Minibinder design review: very short patch repair endonuclease

The binder covers a surface of very short patch repair endonuclease with two chemically different parts. One is an arginine-rich helix near the N-terminus, with an exposed isoleucine among its charges. The other is a patch of phenylalanine and tryptophan rings bordered by polar loops. All structures and binding outcomes here are computational estimates, and none has been measured.

Target sequence: MIDTLSPEQRSERMARIRGRDTKPELSIRKALHARGFRYRLHDKRLPGKPDLVFPSRRKIVFVHGCFWHMHGDACALARMPKSNLDFWRAKLEGNRTRDAMKLEQLGAMGWKVLVVWECELRDMESVLTRLMTFLNEDAGEMK

Starting binder sequence: QEELREDAAELLRIIYQDDANNPPDAVREILDENGMSGASNEALFQIAMAAMVVAEEYGYDVDEDADEEPEISEEAVDDLLARIRELLEEDQ

This is the structural model for those sequences.
């Protein structure tokens, strides 16, 4: 059955295509909010438009796709395609260089940053433990 | 196919914004939503590459500092759709 999409259905379709508000990402946001953490989403005034921004804590969390951000050779989700390897390696290495530059910029602005990888989301309890430790850490308290 | 055209424009915007999304995954979603499922993984990667080539040709280079989404031209969408059709035919 083929139907014309409602405006809400079109909006949901675009979000799926963009990979925003994925079920694991929403689960992380809901779990942190329930535990009393408050955050801003996709702050476009910061380098990299970070996924989660905790201004009162001066902390940032990125959620990275493993292929697109080149998690590493050991990651099954970061495996290269079989063809066009010169193109893909150049593209992905460029992405990794820009990621490193954004992290350096954020650090220079006084932000602490944690990266959560796509493959880690399979163990949500472990991810949440890491996030809470990071968010509650007072490493920057002396400064 | 207005929906497919909007999806193709969205793919080009994803590439421009250097979003955390995986372009081959976005291609899979687009094809599935438009009744064109069944493409091989290699075809998905080839289409994602084609989208990046189109984006570069039309000046939608990666710009994570941009505050606004780019205005995607009809010509860029036409070009991308033509490449998608060719790659899907070759995948058969």
């Amino acid at each position: 059955m083929i139907d014309t999409l409602s405006p809400e259905q079109r909006s949901e379709r675009m979000a799926r295509i963009r990979g925003r508000d994925t079920k694991p990402e929403l689960s992380i946001r809901k779990a942190l909010h329930a535990r009393g953490f408050r955050y801003r989403l996709h702050d476009k005034r910061l380098p990299g438009k970070p996924d989660l921004v905790f201004p009162s804590r001066r902390k940032i969390v990125f959620v990275h796709g493993c292929f697109w951000h080149m998690h590493g050779d050991a990651c099954a989700l970061a495996r290269m395609p079989k063809s066009n390897l010169d193109f893909w390696r150049a593209k992905l290495e460029g992405n990794r260089t820009r990621d490193a530059m954004k992290l350096e910029q954020l650090g220079a602005m006084g932000w602490k940053v944690l990266v959560v990888w796509e493959c880690e989301l399979r163990d949500m309890e472990s991810v949440l433990t890491r996030l809470m430790t990071f968010l509650n850490e007072d490493a920057g308290e002396m400064k | 196919q207005e929906e497919l055209r909007e999806d193709a424009a969205e793919l080009l915007r994803i590439i421009y914004q250097d979003d955390a999304n995986n372009p081959p995954d976005a291609v899979r979603e687009i094809l599935d939503e438009n009744g064109m499922s069944g493409a091989s993984n290699e075809a998905l990667f080839q289409i994602a590459m084609a989208a990046m080539v189109v984006a570069e040709e039309y000046g939608y280079d990666v710009d994570e500092d941009a505050d606004e989404e780019p205005e995607i031209s009809e010509e860029a969408v036409d070009d991308l759709l033509a490449r998608i059709r060719e790659l899907l035919e070759e995948d058969q």

In the 92-residue starting binder, Asp7 and Glu10 of helix 1 and Glu29 and Glu33 of helix 2 form salt bridges with target Arg13, Arg16 and Arg18. Binder helix 3 sets Phe45, Ala48, Met49 and Met52 against the target's aromatic patch of Phe67, Trp68, Phe87 and Trp88. Every substitution is in the binder, and each variant is compared with the parent sequence, meaning the best design up to that point.

Asn41Leu, in helix 3, makes predicted binding much weaker. The asparagine has no stable partner, and the leucine only grazes target Arg79. The binder shifts, however, and helix 2 loses contacts with target Arg13, Arg16 and Ile17. The cost may lie in that displacement, though the local contacts do not explain it.

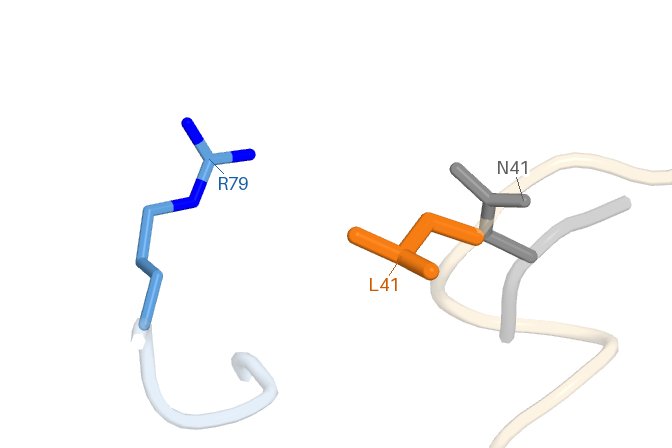
Asn41Leu beside target Arg79, with the old side chain in gray, the new one in orange and the target residue in blue. Here and below, any dashes link polar atoms that lie close in one sampled model; the text goes by what most predictions agree on, which may be fewer bonds.

With Gln17Glu, Asp19Tyr and Glu33Phe together, the binder is far less likely to bind, by the model. In the parent sequence, Gln17 hydrogen-bonds to target Arg18, Asp19 pairs with target Arg18 and Arg20, and Glu33 pairs with target Arg13 and Arg16. The variant cannot be placed reliably on the target. Removing acids that face arginines is a plausible cause, but no substitution can be singled out.

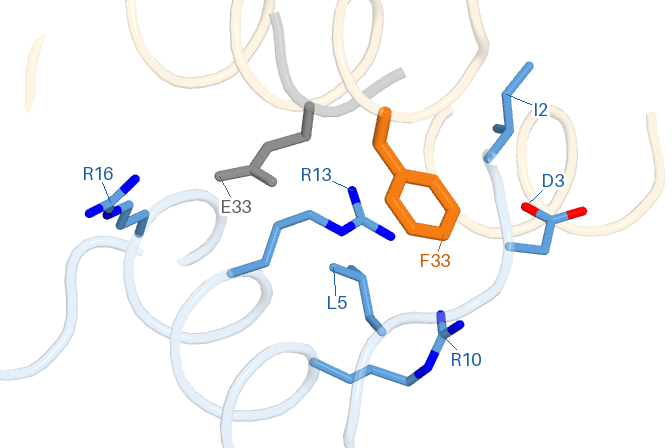
Glu33Phe with target Leu5, Arg10, Arg13 and Arg16 among its neighbors.

Combining Ile14Leu, Asp18Gln and Met49Tyr increases predicted affinity. In helix 1, Leu14 keeps the isoleucine's contacts with target Ile17 and Arg18. In the following loop, Gln18 gives up a salt bridge to target Arg98, lies against target Trp68 and hydrogen-bonds to target Asn95. In helix 3, Tyr49 retains target Asn84 and Phe87 and also reaches Trp88, a reasonable setting for an aromatic ring. As the binder repositions, its Asp7 gains target Arg10, its Asn21 meets target Glu118 and its Asn22 bonds to the backbone of target Leu77, while some contacts with target Arg16 and Ile17 lapse. The credit cannot be divided, and all three substitutions pass into the parent sequence.

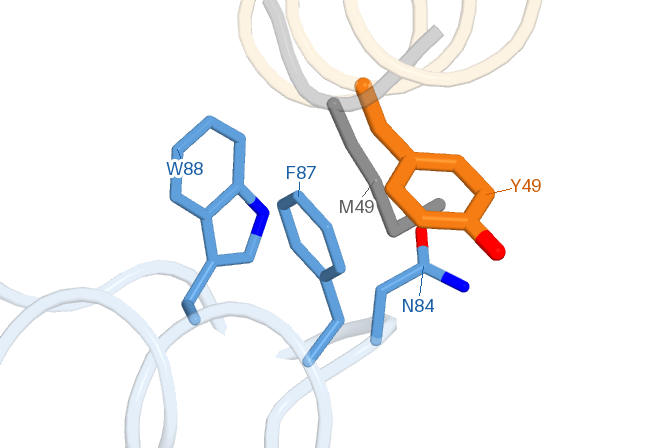
Met49Tyr with target Asn84, Phe87 and Trp88.

The variant carrying Gln1Asp, Gln18Leu and Glu33Arg underperforms by a wide margin in silico. Binder position 1 has no lasting contact in either form. Leu18 bonds to target Trp68 through its backbone but cannot keep the side-chain bond to target Asn95. Arg33 replaces a salt bridge with a positive charge close to target Arg13 and Arg16, and the binder moves. Repulsion and the lost hydrogen bond may both contribute.

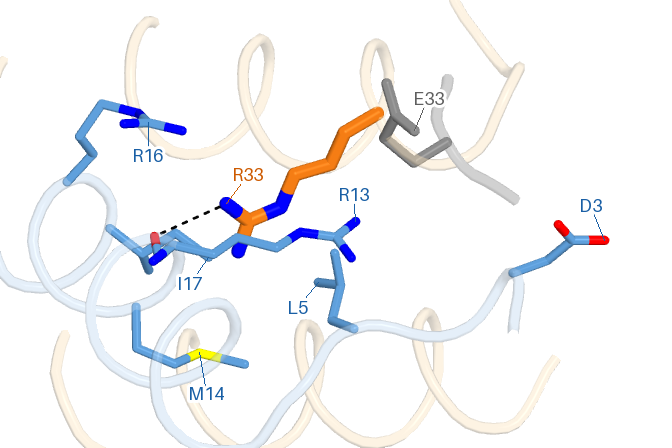
Glu33Arg near target Asp3, Arg13, Arg16 and Ile17.

Glu10Lys, Phe45His and Glu64Asp together give a much lower predicted affinity. In the parent sequence, Glu10 rests against target Met14, Phe45 sits among target Phe67, Pro81 and Trp88, and the loop residue Glu64 is peripheral. No dependable complex emerges for the variant. A lysine facing a basic helix and a more polar ring in a hydrophobic site are both possible liabilities.

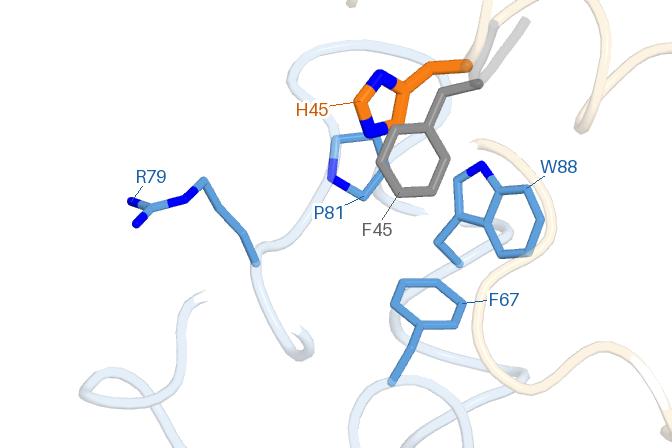
Phe45His, laid onto the earlier design's pose, with target Phe67, Arg79, Pro81 and Trp88.

Gln18Phe alone decreases predicted affinity sharply. The ring leans on target Asn95 and Arg98 and the backbone bonds to target Trp68, but the glutamine's hydrogen bond to Asn95 is gone. Binder Asn21 and Asn22 also lose target Glu118 and Leu77, respectively. This suggests that added bulk does not make up for the amide at this polar site.

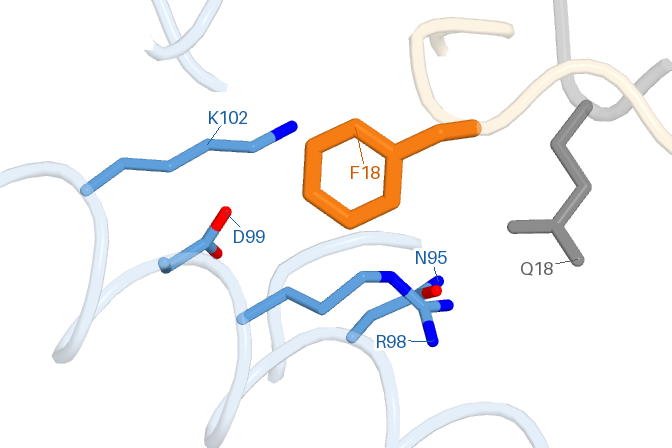
Gln18Phe, with the old binder laid onto the new pose, near target Asn95, Arg98, Asp99 and Lys102.

Predicted binding is weaker with Asn34Ala, in helix 2. Neither side chain holds a consistent contact with the target. Elsewhere, binder Glu42 loses target Pro81, while binder Met52 and Ala66 gain target Trp88 and Lys49. These changes offer no clear explanation.

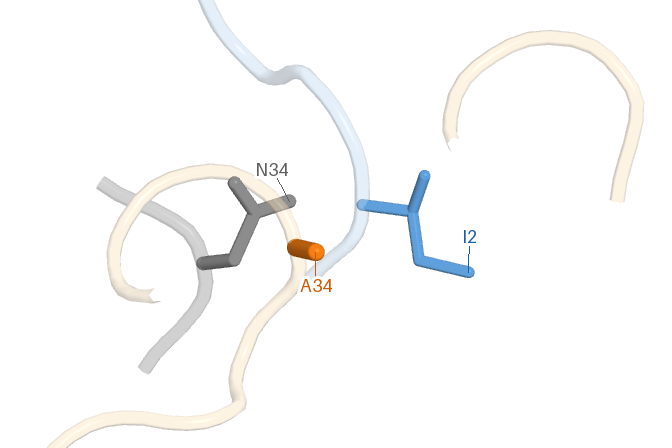
Asn34Ala with target Ile2.

Leu14Tyr lowers predicted affinity. The leucine touches target Ile17 and Arg18, whereas the tyrosine keeps only Arg18. The binder settles differently, gaining loop bonds to target Trp68 and His69 but losing the bond from its Gln18 to target Asn95. The larger ring may fit poorly where an aliphatic side chain meets the target's isoleucine.

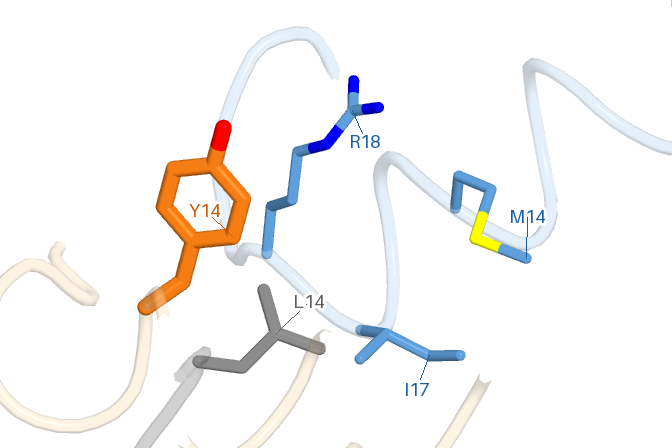
Leu14Tyr with target Met14, Ile17 and Arg18.

Asp19Tyr, now on its own, underperforms the parent sequence in silico. This loop position exchanges a salt bridge with target Arg20 for packing against the same residue. A ring can lie along an arginine, but here that seems to be worth less than the charge pair.

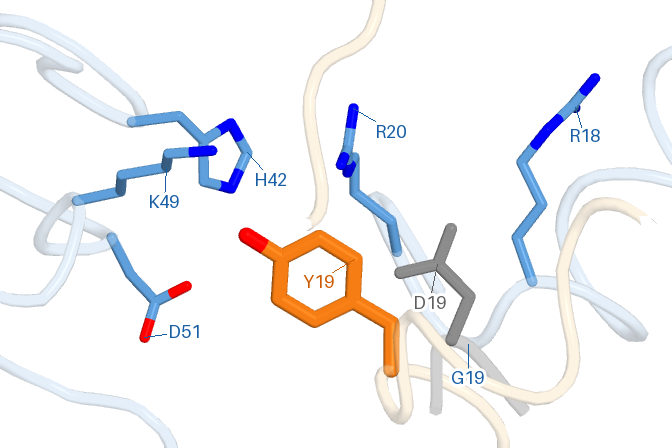
Asp19Tyr near target Arg18, Gly19 and Arg20.

Asp19Asn makes the binder less likely to bind, by the model. Asparagine has nearly the shape of aspartate without its charge, and it loses the salt bridge to target Arg20, only brushing target Arg18 and Gly19. Together with the tyrosine result, this points to negative charge as the useful property at binder position 19.

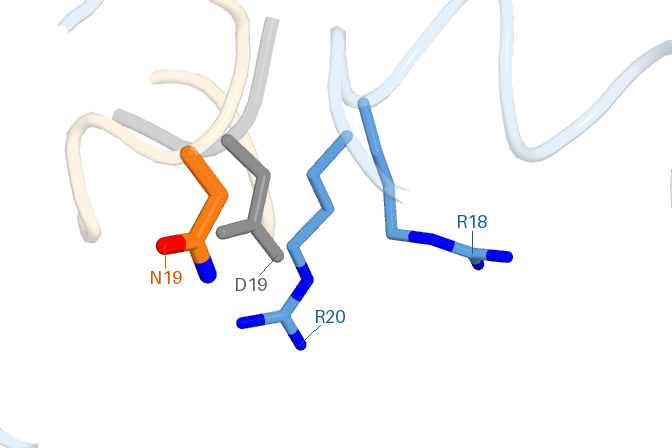
Asp19Asn with target Arg18 and Arg20.

When Glu29Leu, Gly35Ala and Glu42Gly are combined, predicted affinity decreases. Binder Leu29 still touches target Ile17 but forfeits the salt bridge to target Arg16. In helix 3, Gly42 loses the glutamate's packing with target Pro81 and Lys82 and its hydrogen bond to the Lys82 backbone. Binder loop position 35 has no stable partner before or after. Either lost glutamate could account for the result.

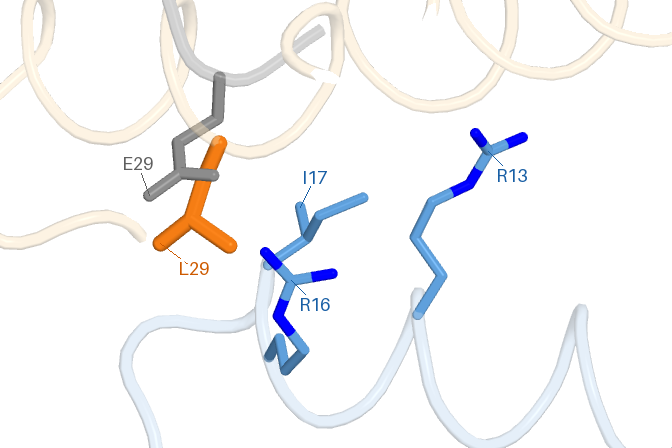
Glu29Leu with target Arg13, Arg16 and Ile17.

With Gln18Lys, predicted binding is far weaker. The lysine preserves packing against target Trp68, but lacks the hydrogen bond to target Asn95 and brings a positive charge near target Arg98. New helix 2 contacts with target Arg16 do not compensate. As with phenylalanine, the missing amide is a likely factor, here perhaps compounded by repulsion.

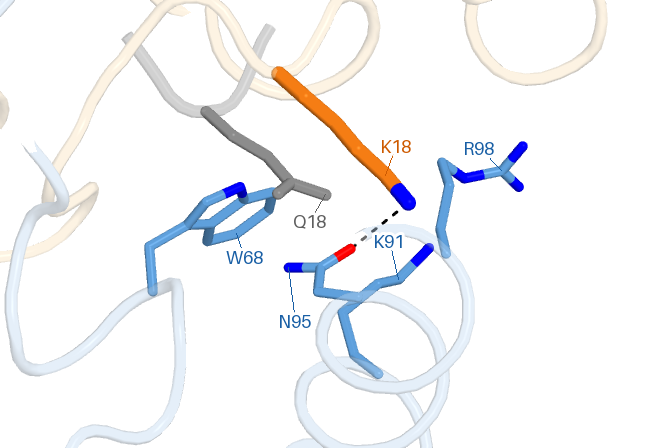
Gln18Lys with target Trp68, Lys91, Asn95 and Arg98.

Glu3Lys, at the start of helix 1, has a lower predicted affinity than the parent sequence. The glutamate lies against target Thr4, while the lysine ends up near the like charge of target Arg13. Binder Asp7 also loses its salt bridge to target Arg10. The target's basic helix appears to disfavor a positive neighbor.

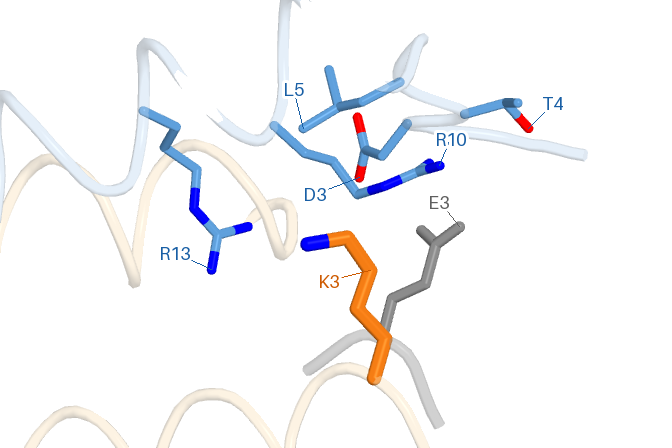
Glu3Lys near target Thr4, Leu5, Arg10 and Arg13.

A variant with Asp7Trp, Gln18Leu and Gln46His is much less likely to bind, by the model. Its placement is too uncertain for contacts to be read. It removes the acid that pairs with target Arg10 and Arg13 and the amide that bonds to target Asn95, whereas binder Gln46 only skims target Ser83. The first two losses are plausible causes, though the effects are not separated.

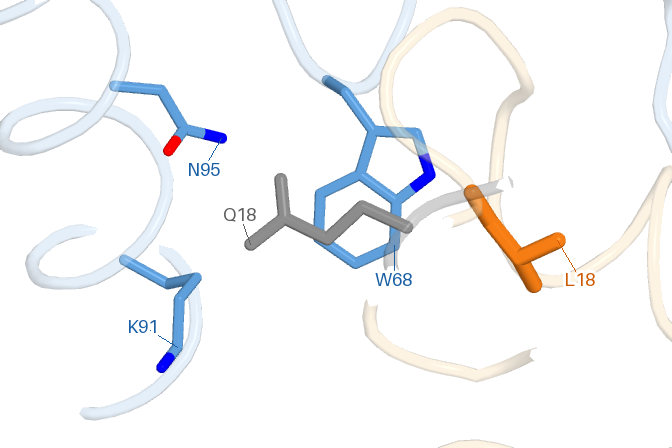
Gln18Leu, laid onto the earlier design's pose, with target Trp68, Lys91 and Asn95.

Leu14Tyr, Gln18Leu and Phe45Leu in combination decrease predicted affinity steeply. Again the model finds no trustworthy arrangement. Leu14Tyr is already unfavorable alone, Leu18 has no amide for target Asn95, and Leu45 would offer less surface than a phenyl ring to target Phe67, Pro81 and Trp88. All three may play a part.

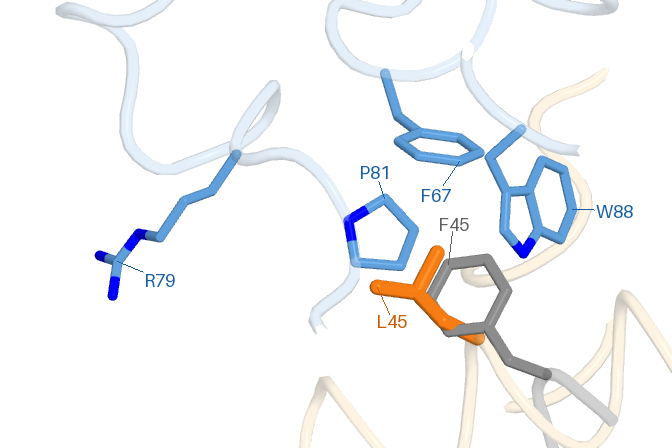
Phe45Leu with target Phe67, Arg79, Pro81 and Trp88.

Gln46His by itself, in helix 3, weakens predicted binding. The histidine turns a glancing contact with target Ser83 into packing and a hydrogen bond, while binder Glu42 loses target Pro81. The contacts do not clearly explain the outcome, and they show that a new hydrogen bond need not improve a prediction.

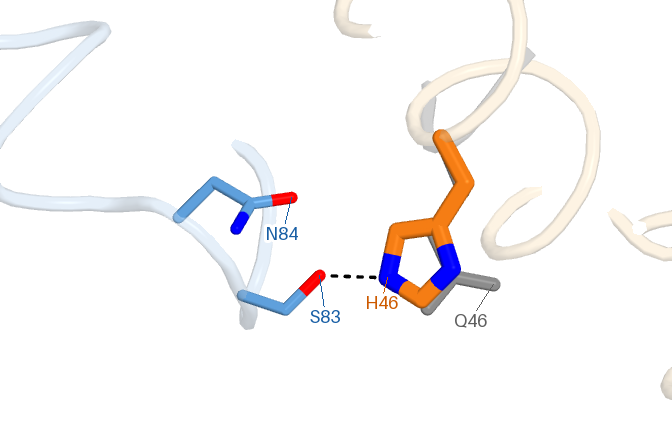
Gln46His with target Ser83 and Asn84.

The combination of Asn21Phe, Phe45Val and Tyr49Ser underperforms heavily in silico. In the binder loop, Phe21 keeps the asparagine's contacts with target Gly19 and Glu118. Val45 touches target Pro81 and Asn84 but no longer reaches Phe67 or Trp88. Ser49 still meets target Phe87, but hydrogen-bonds to target Asn84 and Trp88 where the tyrosine packs against them. The binder shifts, and the loss of two large rings from helix 3 is the most plausible cause.

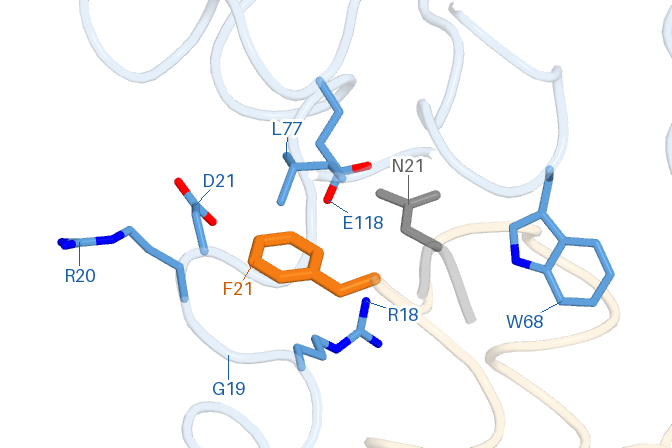
Asn21Phe near target Gly19, Trp68, Leu77 and Glu118.

Glu33Asp, in helix 2, makes predicted binding stronger. The glutamate pairs with target Arg13 but also lies near the negative charge of target Asp3. The shorter aspartate keeps the salt bridge, avoids that close approach and touches target Leu5, while binder Ile30 gains contact with target Arg13. Shortening the side chain probably relieves repulsion while preserving attraction. This substitution joins the parent sequence.

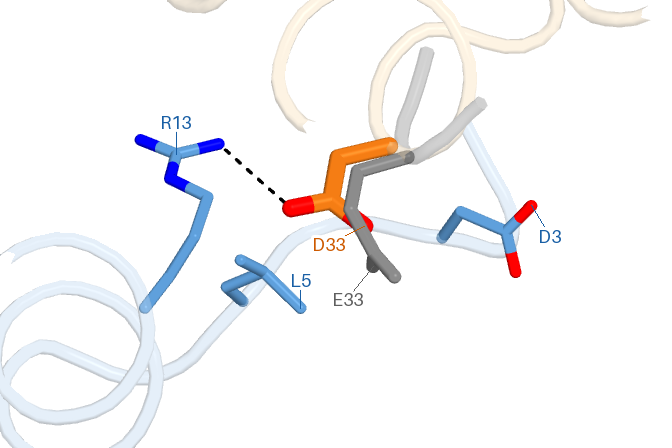
Glu33Asp with target Asp3, Leu5 and Arg13.

With Ala20Pro, Asn34His and Asn41Leu, predicted affinity is far lower. In the loop, Pro20 keeps the backbone bond to target Trp68 and adds contact with target Ile17. His34, like the asparagine, has no stable partner, and Leu41 now rests against target Arg79. Despite gains elsewhere, binder Asn21 loses target Gly19 and Glu118, and binder Asn22 loses target Leu77. Proline may distort the loop, but Asn41Leu is very unfavorable alone in the starting binder and could also be responsible.

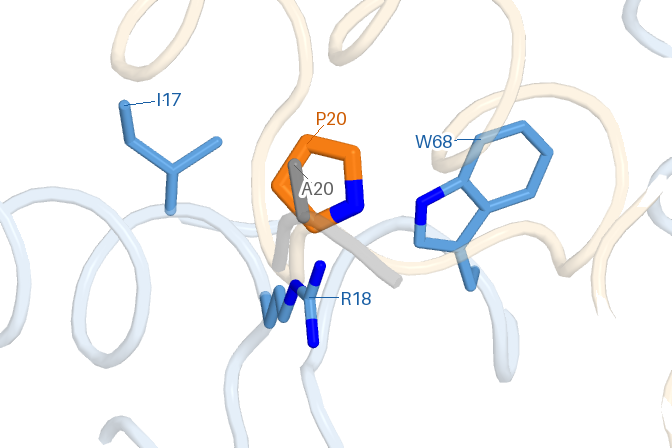
Ala20Pro with target Ile17, Arg18 and Trp68.

The best design overall carries Ile14Leu, Asp18Gln, Glu33Asp and Met49Tyr. Its predicted affinity is far higher than that of the starting binder, and its interface is modelled with confidence.

Final binder sequence: QEELREDAAELLRLIYQQDANNPPDAVREILDDNGMSGASNEALFQIAYAAMVVAEEYGYDVDEDADEEPEISEEAVDDLLARIRELLEEDQ

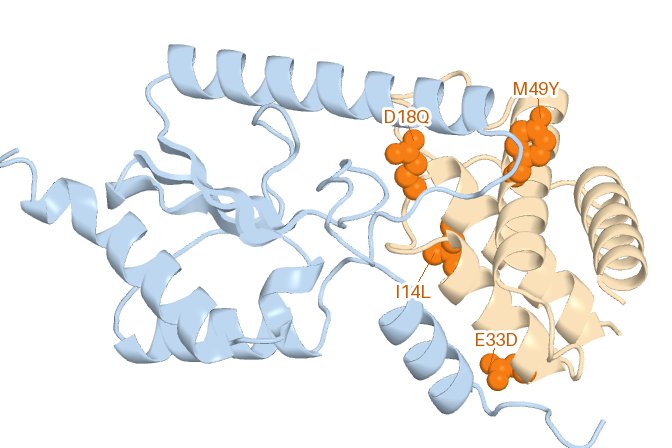
The whole final complex, with the target in pale blue, the binder in pale orange and the side chains that differ from the start as orange spheres.

Opposite the target's basic helix, the predictions favor acids supported by aliphatic side chains. Binder Asp7 pairs with target Arg10 and Arg13, binder Glu29 with target Arg16, and binder Asp33 with target Arg13, while binder Ala26 and Ile30 cover target Ile17. Length matters at binder position 33, where aspartate outperforms glutamate in silico. Lysine at binder position 3 and tyrosine at position 14 are both disfavored.

In the binder loop after helix 1, the predictions favor glutamine at position 18, where a neutral amide can lie against target Trp68 and bond to target Asn95. Phenylalanine or lysine there carries a large predicted cost. Aspartate is preferred to asparagine or tyrosine at binder position 19, although the final model shows it in a backbone bond with target Gly19 rather than a salt bridge. Binder Ala20, Asn21 and Asn22 hold the loop against target Trp68, Glu118 and Leu77, and several poorly ranked variants disturb the last two.

At the target's aromatic patch, the predictions favor large rings at binder positions 45 and 49, flanked by Ala48 and Met52, with Glu42 bonding to the backbone of target Lys82. The evidence for these preferences comes only from combined substitutions, but every variant that replaces binder Phe45 fares much worse in silico. Leucine at binder position 41, alanine at 34 and histidine at 46 are also disfavored, even though the original residues make little contact. Overall, the predictions favor a binder that keeps its acids facing the target's arginines, its amide at target Asn95 and its rings on the aromatic patch, with no added positive charge near target Arg13 or Arg98.